The target was aminoglycoside 6-adenylyltransferase from the Terrabacteria group, possibly just one domain of it: MRSEQEMLELIVHTAKDNDHIRAAMINGSRVNPNAQRDIFQDFDIIYFVTDIDSFTNDHTWIERFGEIMILQMPEAMGDPPATNDGHFAYLMQFMDGNRIDLTLFSLAKLSEF

The starting antibody Fv was numbered sequentially along each chain (H: heavy, L: light; unprefixed residues are the target's): VH: EVQLVESGGGLVKPGGSLKLSCTASGFTFSNYEMSWVRQTPEKRLEWVAFIDPDGSDAYYPDTVKGRFTISRDNAENTLYLQMSSLKSEDTAIYYCARFGNNAFDYWGLGTTLTVSS VL: DIQMTQSPSSLSASLGGRVTITCKASQDVFLYFAWYQHKPGKGPRLLIHYAYLLHPGIPSRFSGSGSGRDYSFSISNLEPEDVATYYCLQTQTASSFGAGTKLELK

Backbone model:
Amino acid sequence: MRSEQEMLELIVHTAKDNDHIRAAMINGSRVNPNAQRDIFQDFDIIYFVTDIDSFTNDHTWIERFGEIMILQMPEAMGDPPATNDGHFAYLMQFMDGNRIDLTLFSLAKLSEF
Amino acid sequence: EVQLVESGGGLVKPGGSLKLSCTASGFTFSNYEMSWVRQTPEKRLEWVAFIDPDGSDAYYPDTVKGRFTISRDNAENTLYLQMSSLKSEDTAIYYCARFGNNAFDYWGLGTTLTVSS
Amino acid sequence: DIQMTQSPSSLSASLGGRVTITCKASQDVFLYFAWYQHKPGKGPRLLIHYAYLLHPGIPSRFSGSGSGRDYSFSISNLEPEDVATYYCLQTQTASSFGAGTKLELK
């Protein structure tokens, strides 16, 4: 099972290294540095992006986050799919027990955030 | 939008007491750790109190431990700082801050405490 | 406790220029590192968190870098609104701030 630090480095460097990702929010790591807690396995991420389609036209880019056990994409699963709402989610459960809930959020809609 | 509004600052003599309040809006208050962070006259920033989302545990640096008490009322979206045995070194601007993204991600405008004879 | 050594304490630069501010932590703080802008009469503003990442709404002319104990923050294409004091923060253990850097324009 990958550590919190390993997961954070992966998440942060993915954002740093992609010019389409202009800002980010990352919650779900260590919540209080002075308290003992159960293992925190869920990461809630927002990447603020210039163009959602540059990511969603080929979903394989998410494989960089690890070996996925279960993938849900709520906006792609609807009838009809909700692909032009300014956000798109990848809900990822990994083989090692970690979980990433990733939302792509369009910079064009930042004032609505 | 996230908003934090502090109140209750003033002038107090050494040894006195004062209670600060902070009203929160624009987010689910009960989901976030909250903190008080102060800026001294020397422009130093220092964390002085931290509280868990449900108010169950509170944390303090040694400089204020035993004199300051942080609390919250999640039904009223309000954070408090009860200060007692005040010293001249406690003179500062006191900020209400939300803890998110492993940082103090949103702050109020601050309320000023002056401790002087 | 983790001590943060921020330098320089003040600096002066021209419009359109570039400045760099550094912080050194007494222990490894990894990605638990942030940069703030502070103007009188306002609350501090989070600019950079996780050492590298912009907070939403922050212009891309602000940037952060570093790892371990050594961290840098840069502002490119300086604007009049950048006149402020800048602080680093570690949140690895018991959160602590650098002493601040006052930025002025020539």
């Amino acid at each position: 099972m990958r550590s919190e630090q390993e997961m954070l480095e992966l998440i942060v460097h993915t954002a740093k290294d992609n010019d389409h990702i202009r800002a980010a929010m990352i919650n779900g790591s260590r919540v209080n540095p002075n308290a003992q807690r159960d293992i925190f396995q869920d990461f809630d991420i927002i990447y603020f992006v210039t163009d959602i389609d540059s990511f969603t036209n080929d979903h394989t880019w998410i494989e960089r986050f690890g070996e996925i056990m279960i993938l849900q994409m709520p906006e792609a699963m609807g009838d009809p799919p909700a692909t032009n709402d300014g956000h798109f989610a990848y809900l990822m459960q990994f083989m090692d027990g970690n979980r990433i809930d990733l939302t792509l959020f369009s910079l064009a809609k930042l004032s609505e955030f | 939008e996230v908003q934090l509004v502090e109140s209750g600052g003033g002038l107090v003599k050494p040894g006195g007491s004062l209670k600060l309040s902070c009203t929160a809006s624009g987010f689910t208050f009960s989901n976030y750790e909250m903190s008080w962070v102060r800026q001294t006259p020397e422009k130093r920033l220092e964390w002085v109190a931290f509280i868990d989302p449900d108010g169950s545990d509170a944390y303090y640096p040694d400089t204020v431990k035993g004199r300051f008490t942080i609390s919250r009322d999640n039904a009223e979206n309000t954070l408090y700082l009860q200060m007692s045995s005040l010293k001249s070194e406690d003179t500062a601007i006191y900020y209400c801050a939300r803890f998110g993204n492993n940082a103090f991600d949103y702050w109020g405008l601050g309320t000023t405490l002056t401790v002087s004879s | 406790d983790i001590q943060m050594t921020q330098s320089p304490s003040s600096l002066s630069a021209s419009l359109g220029g570039r400045v760099t501010i550094t912080c050194k932590a007494s222990q490894d703080v990894f990605l638990y590192f942030a940069w703030y802008q502070h103007k009188p009469g306002k609350g501090p503003r989070l600019l950079i968190h996780y050492a590298y990442l912009l907070h939403p709404g922050i212009p891309s002319r602000f940037s952060g870098s570093g790892s371990g104990r050594d961290y840098s923050f840069s502002i490119s294409n300086l604007e009049p609104e950048d006149v402020a004091t800048y602080y680093c923060l570690q949140t690895q253990t018991a959160s602590s701030f650098g002493a601040g850097t006052k930025l002025e324009l020539k």

All structures and binding effects here were computed rather than measured, and could be mistaken.

The first mutant was H:Y59R/L:P56V. H:Tyr59 had hydrogen-bonded to Asn32 and lain against Asn34, while L:Pro56 rested on Met25 and Phe48. The predicted change in binding was a large decrease. The antibody could no longer be placed reliably on the target. Losing the proline's rigid, nonpolar ring may have loosened CDR-L2, though the arginine could equally have been responsible.

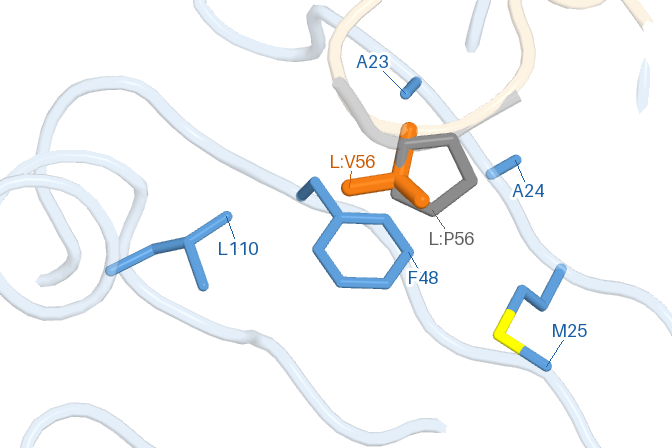
L:P56V near Met25 and Phe48, with the old side chain in gray, the new one in orange and target residues in blue. These views use one predicted model apiece and draw its polar contacts as dashes; only those that persist from model to model count as bonds in the text.

In L:Y52E/L:A94V, the tyrosine had touched Val12 and Lys16 on a target helix, and the alanine had grazed Pro33 and Asn34 in a loop. Predicted binding was enhanced, and this mutant became the current lead. L:Glu52 lay against Lys16, while L:Val94 made no lasting contact. A carboxylate beside a lysine was plausibly favorable, but no salt bridge was evident and the two substitutions could not be credited separately.

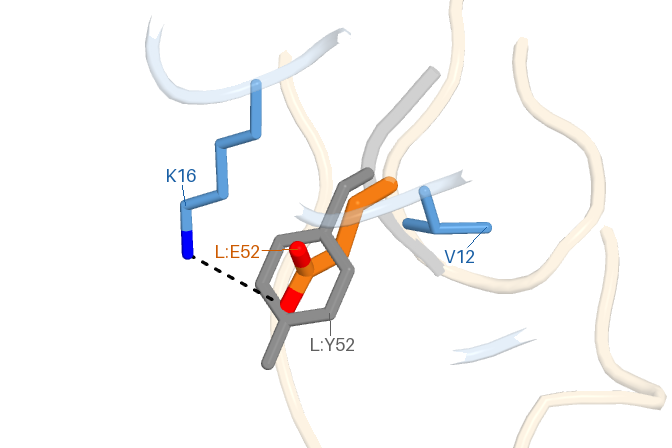
L:Y52E beside Val12 and Lys16.

H:F50S/L:L53K replaced a phenylalanine with no consistent target contact and a leucine nestled among Val12, Ala24 and Ile26. The modelled grip was far looser than the current lead's. No dependable binding mode emerged. Putting a charge into that hydrophobic patch between helix and strand was the likelier cause, although the serine might have contributed.

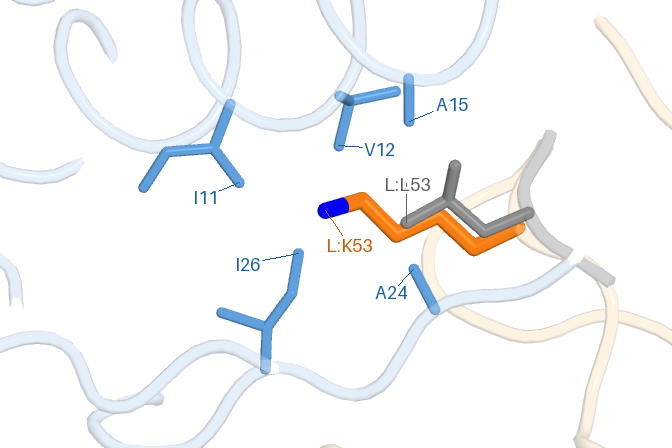
L:L53K laid onto the earlier design's pose, among Val12, Ala24 and Ile26.

L:E52T/L:V94A exchanged the glutamate next to Lys16 for threonine and restored alanine in place of a valine that had no regular partner. With both in place, the antibody was predicted to bind much more loosely. Its position became uncertain. Threonine may have been too short to reach along Lys16, but the reversion in CDR-L3 could also have mattered.

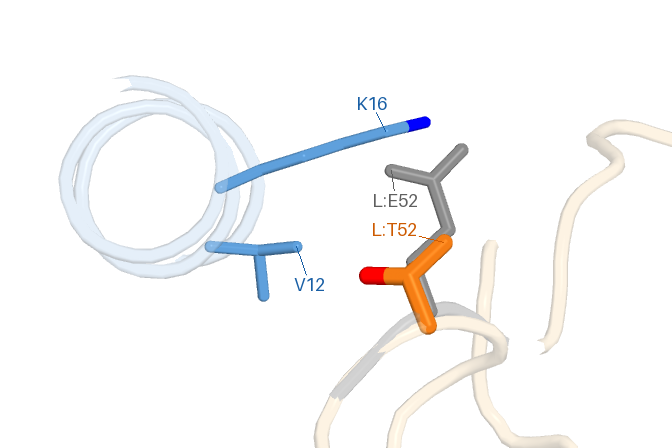
L:E52T near Val12 and Lys16.

L:T93I/L:V94F enlarged two CDR-L3 residues, neither of which had touched the target consistently. The computed change in binding was essentially nil, and the current lead stayed. L:Ile93 brushed Pro33, L:Phe94 brushed Pro33 and Asn34, and H:Tyr59 gained a hydrogen bond to Asn32. Such glancing contacts presumably buried little of the added surface.

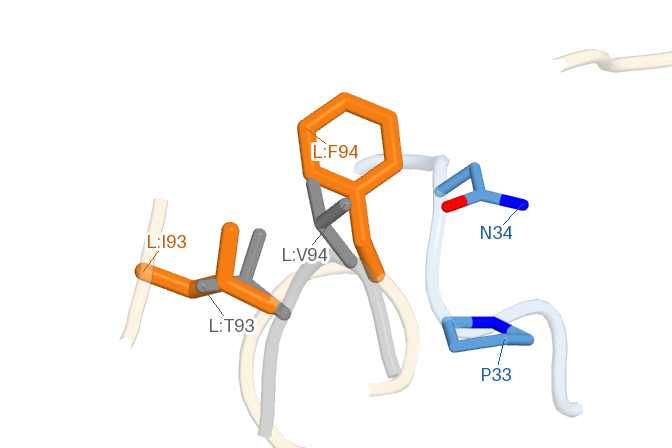
L:T93I and L:V94F beside Pro33 and Asn34.

H:F50Y/L:P56N added a hydroxyl to the phenylalanine that lacked a stable contact and replaced the proline on Met25 and Phe48. Predicted binding was sharply diminished. The antibody shifted, with H:Tyr50 hydrogen-bonding to the Val31 backbone and touching Asn32 and Pro33, and L:Asn56 moving to Leu110. Despite other new contacts, L:His49 lost its hydrogen bond to Ala24, L:Leu53 left Ile26 and L:Leu54 left Ala23. Gains on the loop apparently could not repay a weakened hold on the strand.

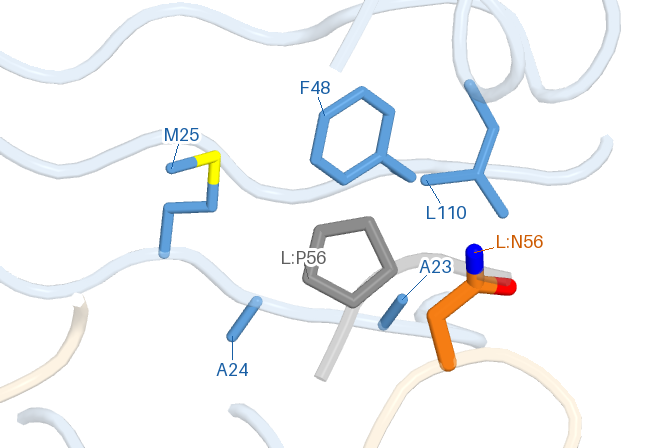
L:P56N near Met25, Phe48 and Leu110.

L:Y50Q/L:L53A altered two CDR-L2 residues. The tyrosine had covered Leu8 and Ile26 and hydrogen-bonded to the Ile26 backbone, and the leucine had met Val12, Ala24 and Ile26. This mutant's predicted grip was much looser than before. No convincing complex formed, probably because both substitutions stripped nonpolar surface from the same patch.

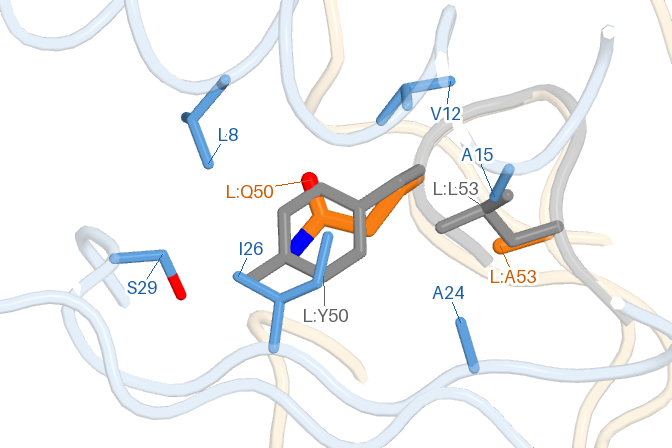
L:Y50Q and L:L53A laid onto the earlier design's pose, facing Leu8, Val12, Ala24 and Ile26.

H:D52E/L:T93N lengthened an aspartate that only skimmed Asn32 in the current lead and replaced a threonine with no persistent contact. Once these were introduced, the antibody was expected to bind about as before, and they were not kept. H:Glu52 still skimmed Asn32, and L:Asn93 just reached Pro33. Both polar side chains probably remained largely in solvent.

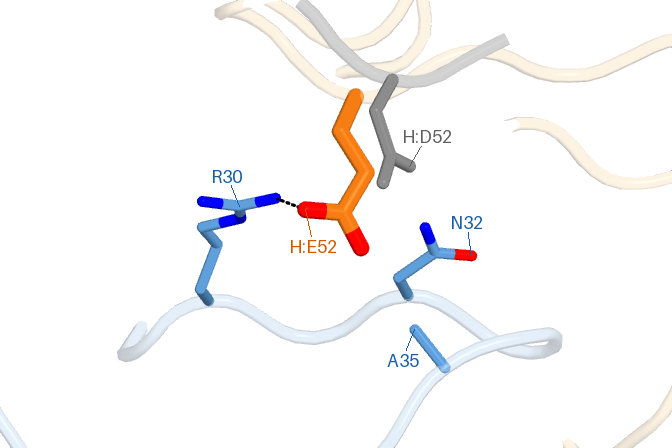
H:D52E near Arg30, Asn32 and Ala35.

H:Y59F removed the hydroxyl from a tyrosine that, in the current lead, only grazed Asn34. The predicted effect on binding was negligible, so the tyrosine stayed. The phenyl ring settled against Asn32. The hydroxyl thus seemed dispensable, even though it had formed a hydrogen bond in some models.

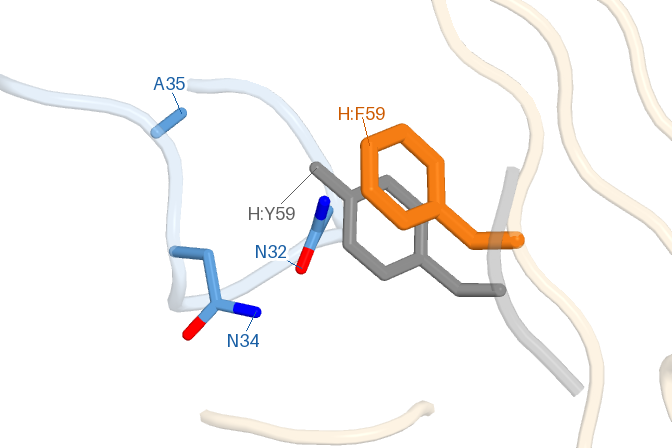
H:Y59F beside Asn32 and Asn34.

L:L53K was then made alone, again replacing the leucine among Val12, Ala24 and Ile26. Computed binding was greatly diminished. Once more the antibody found no well-defined position, so the lysine was enough to do this without H:F50S. The cost of desolvating a charged amine against nonpolar side chains was the likely reason.

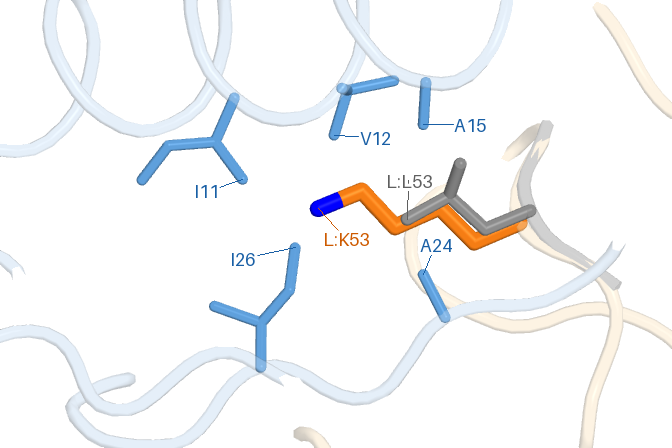
L:L53K alone, laid onto the earlier design's pose near Val12, Ala24 and Ile26.

L:Y50W/L:S95V changed the tyrosine that covered Leu8 and Ile26 and bonded to the latter's backbone, along with a serine that had no steady partner. The modelled grip was neither appreciably tighter nor looser, and the current lead stood. L:Trp50 kept both nonpolar contacts without the hydrogen bond, L:Val95 found no partner, and L:His49 gained a contact with Met25. A broad aromatic face appeared to matter more here than the hydroxyl.

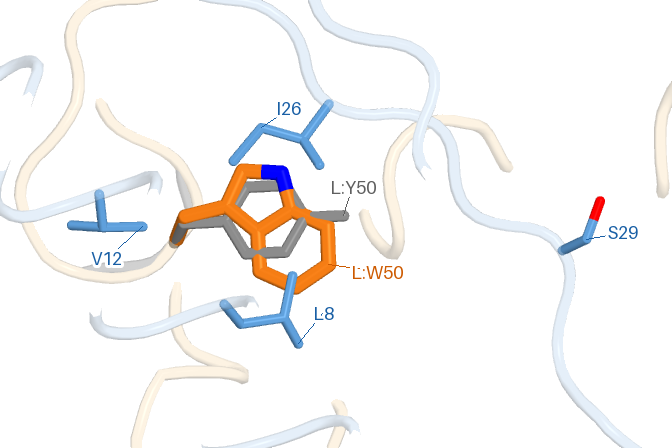
L:Y50W against Leu8, Val12 and Ile26.

L:T93I by itself replaced the CDR-L3 threonine that had made no regular contact. With the isoleucine in place, the antibody was predicted to bind more tightly, and this became the current lead. L:Ile93 rested on Ala35, H:Glu33 gained a contact with Arg30 and a hydrogen bond to the Val31 backbone, and H:Phe50 met Val31. The nonpolar side chain may have helped seat the target loop against both chains. In hindsight, L:V94F had probably cancelled this benefit earlier.

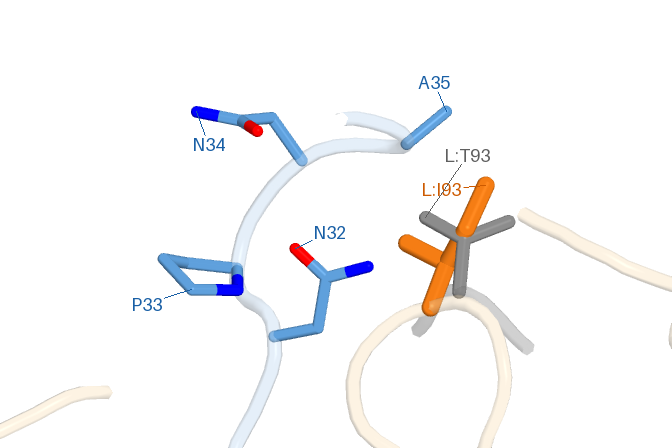
L:T93I beside the loop from Asn32 to Ala35.

In H:N101K/L:Y50L, the CDR-H3 asparagine had touched Met25, bonded to the Ile26 backbone and used its own backbone to bond to Ser29. The tyrosine had spanned Leu8, Val12 and Ile26, also bonding to the Ile26 backbone. The predicted change was a steep decrease in binding. Both new residues touched Ile26, and L:Leu50 retained Leu8 and Val12, but all those hydrogen bonds disappeared. The antibody shifted, and H:Glu33 lost Arg30 and Val31. Losing both polar anchors on Ile26 probably let it slip, though neither substitution could be singled out.

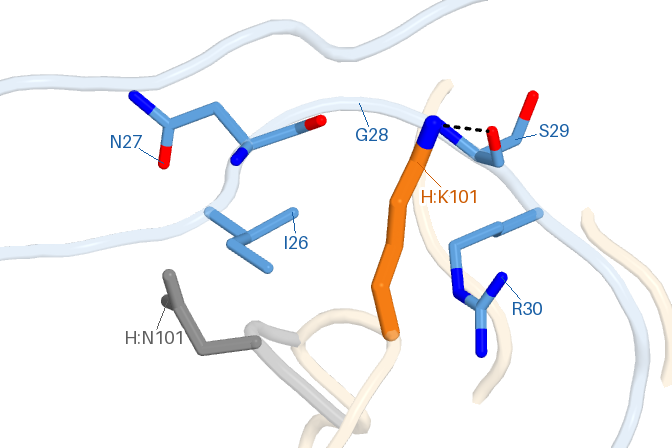
H:N101K near Ile26, Asn27 and Ser29, with the old binder laid onto the new pose.

L:Y32H/L:I93Q replaced a CDR-L1 tyrosine that hydrogen-bonded to Glu4 and touched Leu8 and Arg37, together with the isoleucine on Ala35. Predicted binding was strongly diminished. L:His32 merely brushed Leu8, L:Gln93 had no lasting partner, and heavy-chain contacts with Ser29 and Val31 fell away. Histidine was probably too short to reach Glu4, and glutamine may have forfeited the isoleucine's nonpolar contribution.

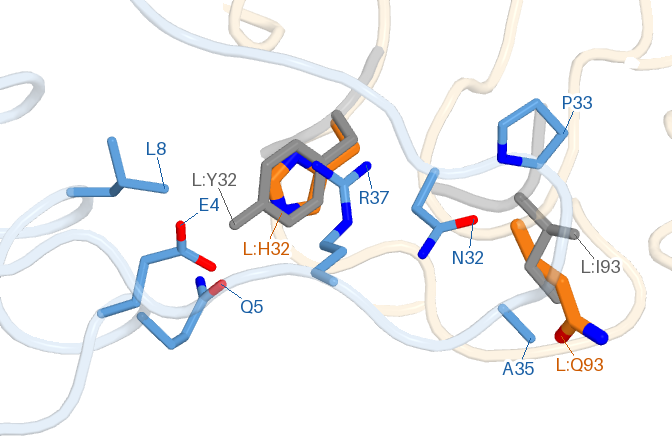
L:Y32H and L:I93Q with Glu4, Leu8, Ala35 and Arg37.

L:T91S removed one methyl group from a residue whose backbone had hydrogen-bonded to Arg37. The mutant's computed grip was far looser than before. That bond vanished, the serine only grazed Arg30 and Pro33, and H:Glu33 and H:Tyr59 lost their contacts in the Arg30–Val31 stretch. Since serine has the same backbone, the effect was presumably indirect, with the branched threonine helping to hold CDR-L3 in shape.

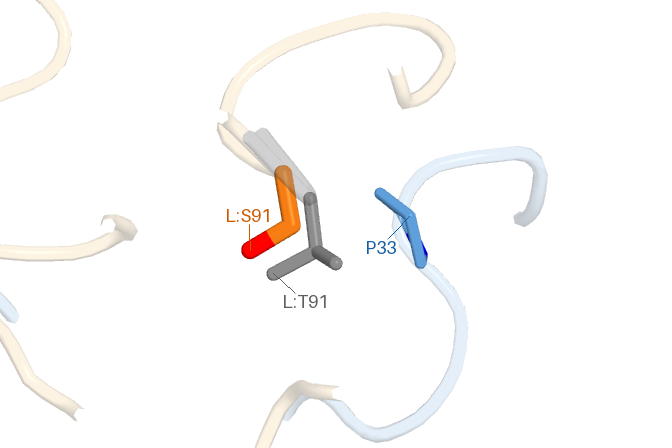
L:T91S near Pro33.

L:H49L/L:L54W replaced a framework histidine that hydrogen-bonded to the Ala24 backbone and a leucine that touched Ala23 while pairing backbone to backbone with Ala24. With these installed, the antibody was expected to bind more tightly, and the mutant became the current lead. L:Trp54 preserved both of the leucine's interactions, while L:Leu49 lightly touched Ala24, Met25 and Ile26 without a hydrogen bond. The heavy chain traded the H:Glu33 contacts for others with Asn32 and Asn34, including a hydrogen bond from H:Asp52 to Asn32. More nonpolar surface along the strand may have helped, but each substitution's share was unresolved.

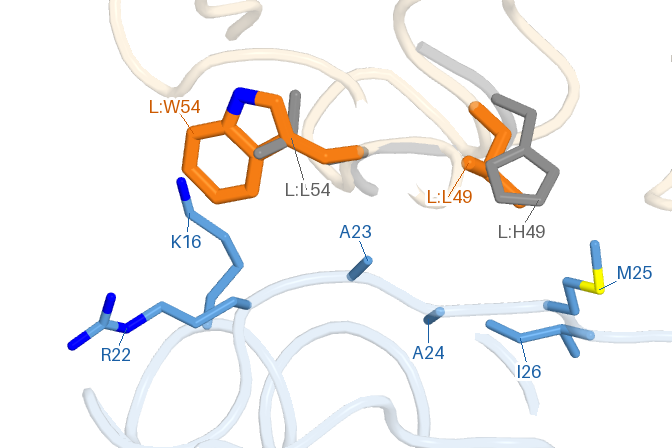
L:H49L and L:L54W along the strand from Arg22 to Ile26.

L:Y50R/L:S95T changed the tyrosine over Leu8, Val12 and Ile26, with its bond to the Ile26 backbone, and a serine that just reached Pro33. The predicted effect was a large decrease in binding. Yet L:Arg50 reproduced all those interactions, L:Thr95 leaned on Pro33, and L:Leu49 settled onto Ala24. The contacts did not explain the loss, though burying a charge in the hydrophobic patch was a plausible cost.

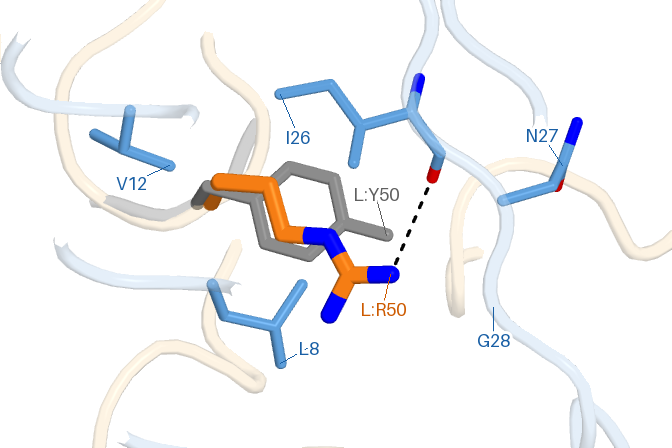
L:Y50R against Leu8, Val12 and Ile26.

L:E52L/L:I93T replaced the glutamate, now touching Val12 and Lys16, and the isoleucine, which now only skimmed Pro33. Predicted binding was about preserved, and the current lead was retained. L:Leu52 contacted Val12, His13 and Lys16 and bonded to Lys16 through its backbone. L:Thr93 still skimmed Pro33, but L:Val94 lost its backbone hydrogen bond to that residue. A gain on the helix may have offset a loss on the loop, and a negative charge at L:52 did not appear essential.

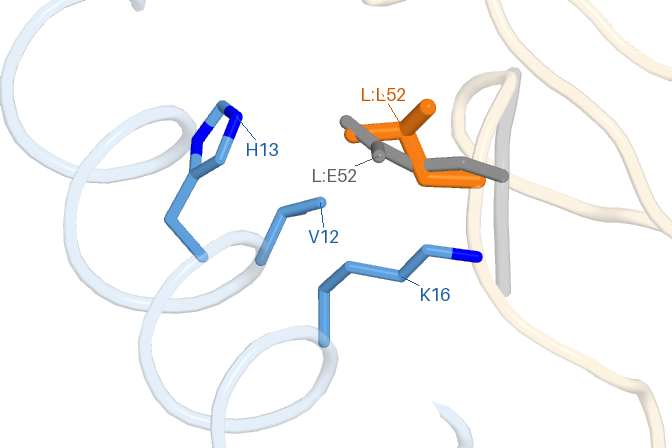
L:E52L beside Val12, His13 and Lys16.

The best design overall carried L:H49L/L:Y52E/L:L54W/L:T93I/L:A94V and was predicted to bind far better than the start, with a confidently modelled interface: VH: EVQLVESGGGLVKPGGSLKLSCTASGFTFSNYEMSWVRQTPEKRLEWVAFIDPDGSDAYYPDTVKGRFTISRDNAENTLYLQMSSLKSEDTAIYYCARFGNNAFDYWGLGTTLTVSS VL: DIQMTQSPSSLSASLGGRVTITCKASQDVFLYFAWYQHKPGKGPRLLILYAELWHPGIPSRFSGSGSGRDYSFSISNLEPEDVATYYCLQTQIVSSFGAGTKLELK

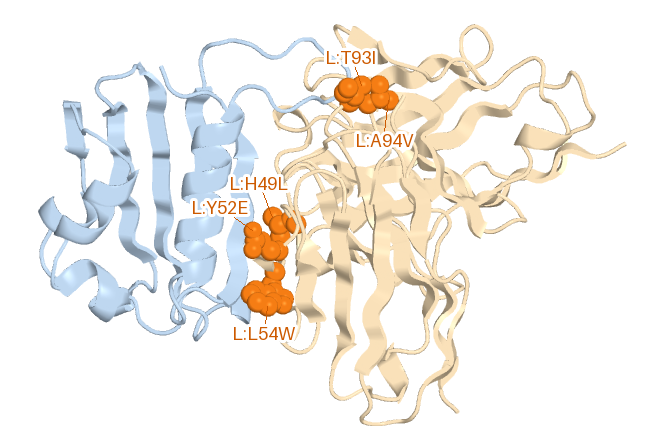
The final complex, with the target in pale blue, the binder in pale orange and side chains that differ from the start as orange spheres.

The predictions favored a binder that covered the hydrophobic patch of Leu8, Val12 and Ile26 while holding the adjoining strand by its backbone. That called for an aromatic at L:50, tyrosine or tryptophan, and leucine at L:53, which ended up against Val12, Ala15 and Lys16. Along the strand, the favored arrangement had L:Trp54 paired with Ala24, L:Leu49 nearby, L:Pro56 on Met25 and Phe48, and H:Asn101 bonded to the Ile26 backbone. On the helix, L:Tyr32 reached Glu4, and L:52 accepted either glutamate or leucine beside Lys16.

At the target loop around Pro33, the predictions favored branched side chains in CDR-L3, namely L:Thr91, L:Ile93 and L:Val94, perhaps as much for shaping the backbone as for direct contact. Conservative substitutions at H:52 and H:59 made little difference. The clearest things to avoid were lysine at L:53 and serine at L:91, each harmful alone in the models. Evidence from paired substitutions also argued against nonaromatic residues at L:50 and against replacing L:Tyr32, L:Pro56 or H:Asn101.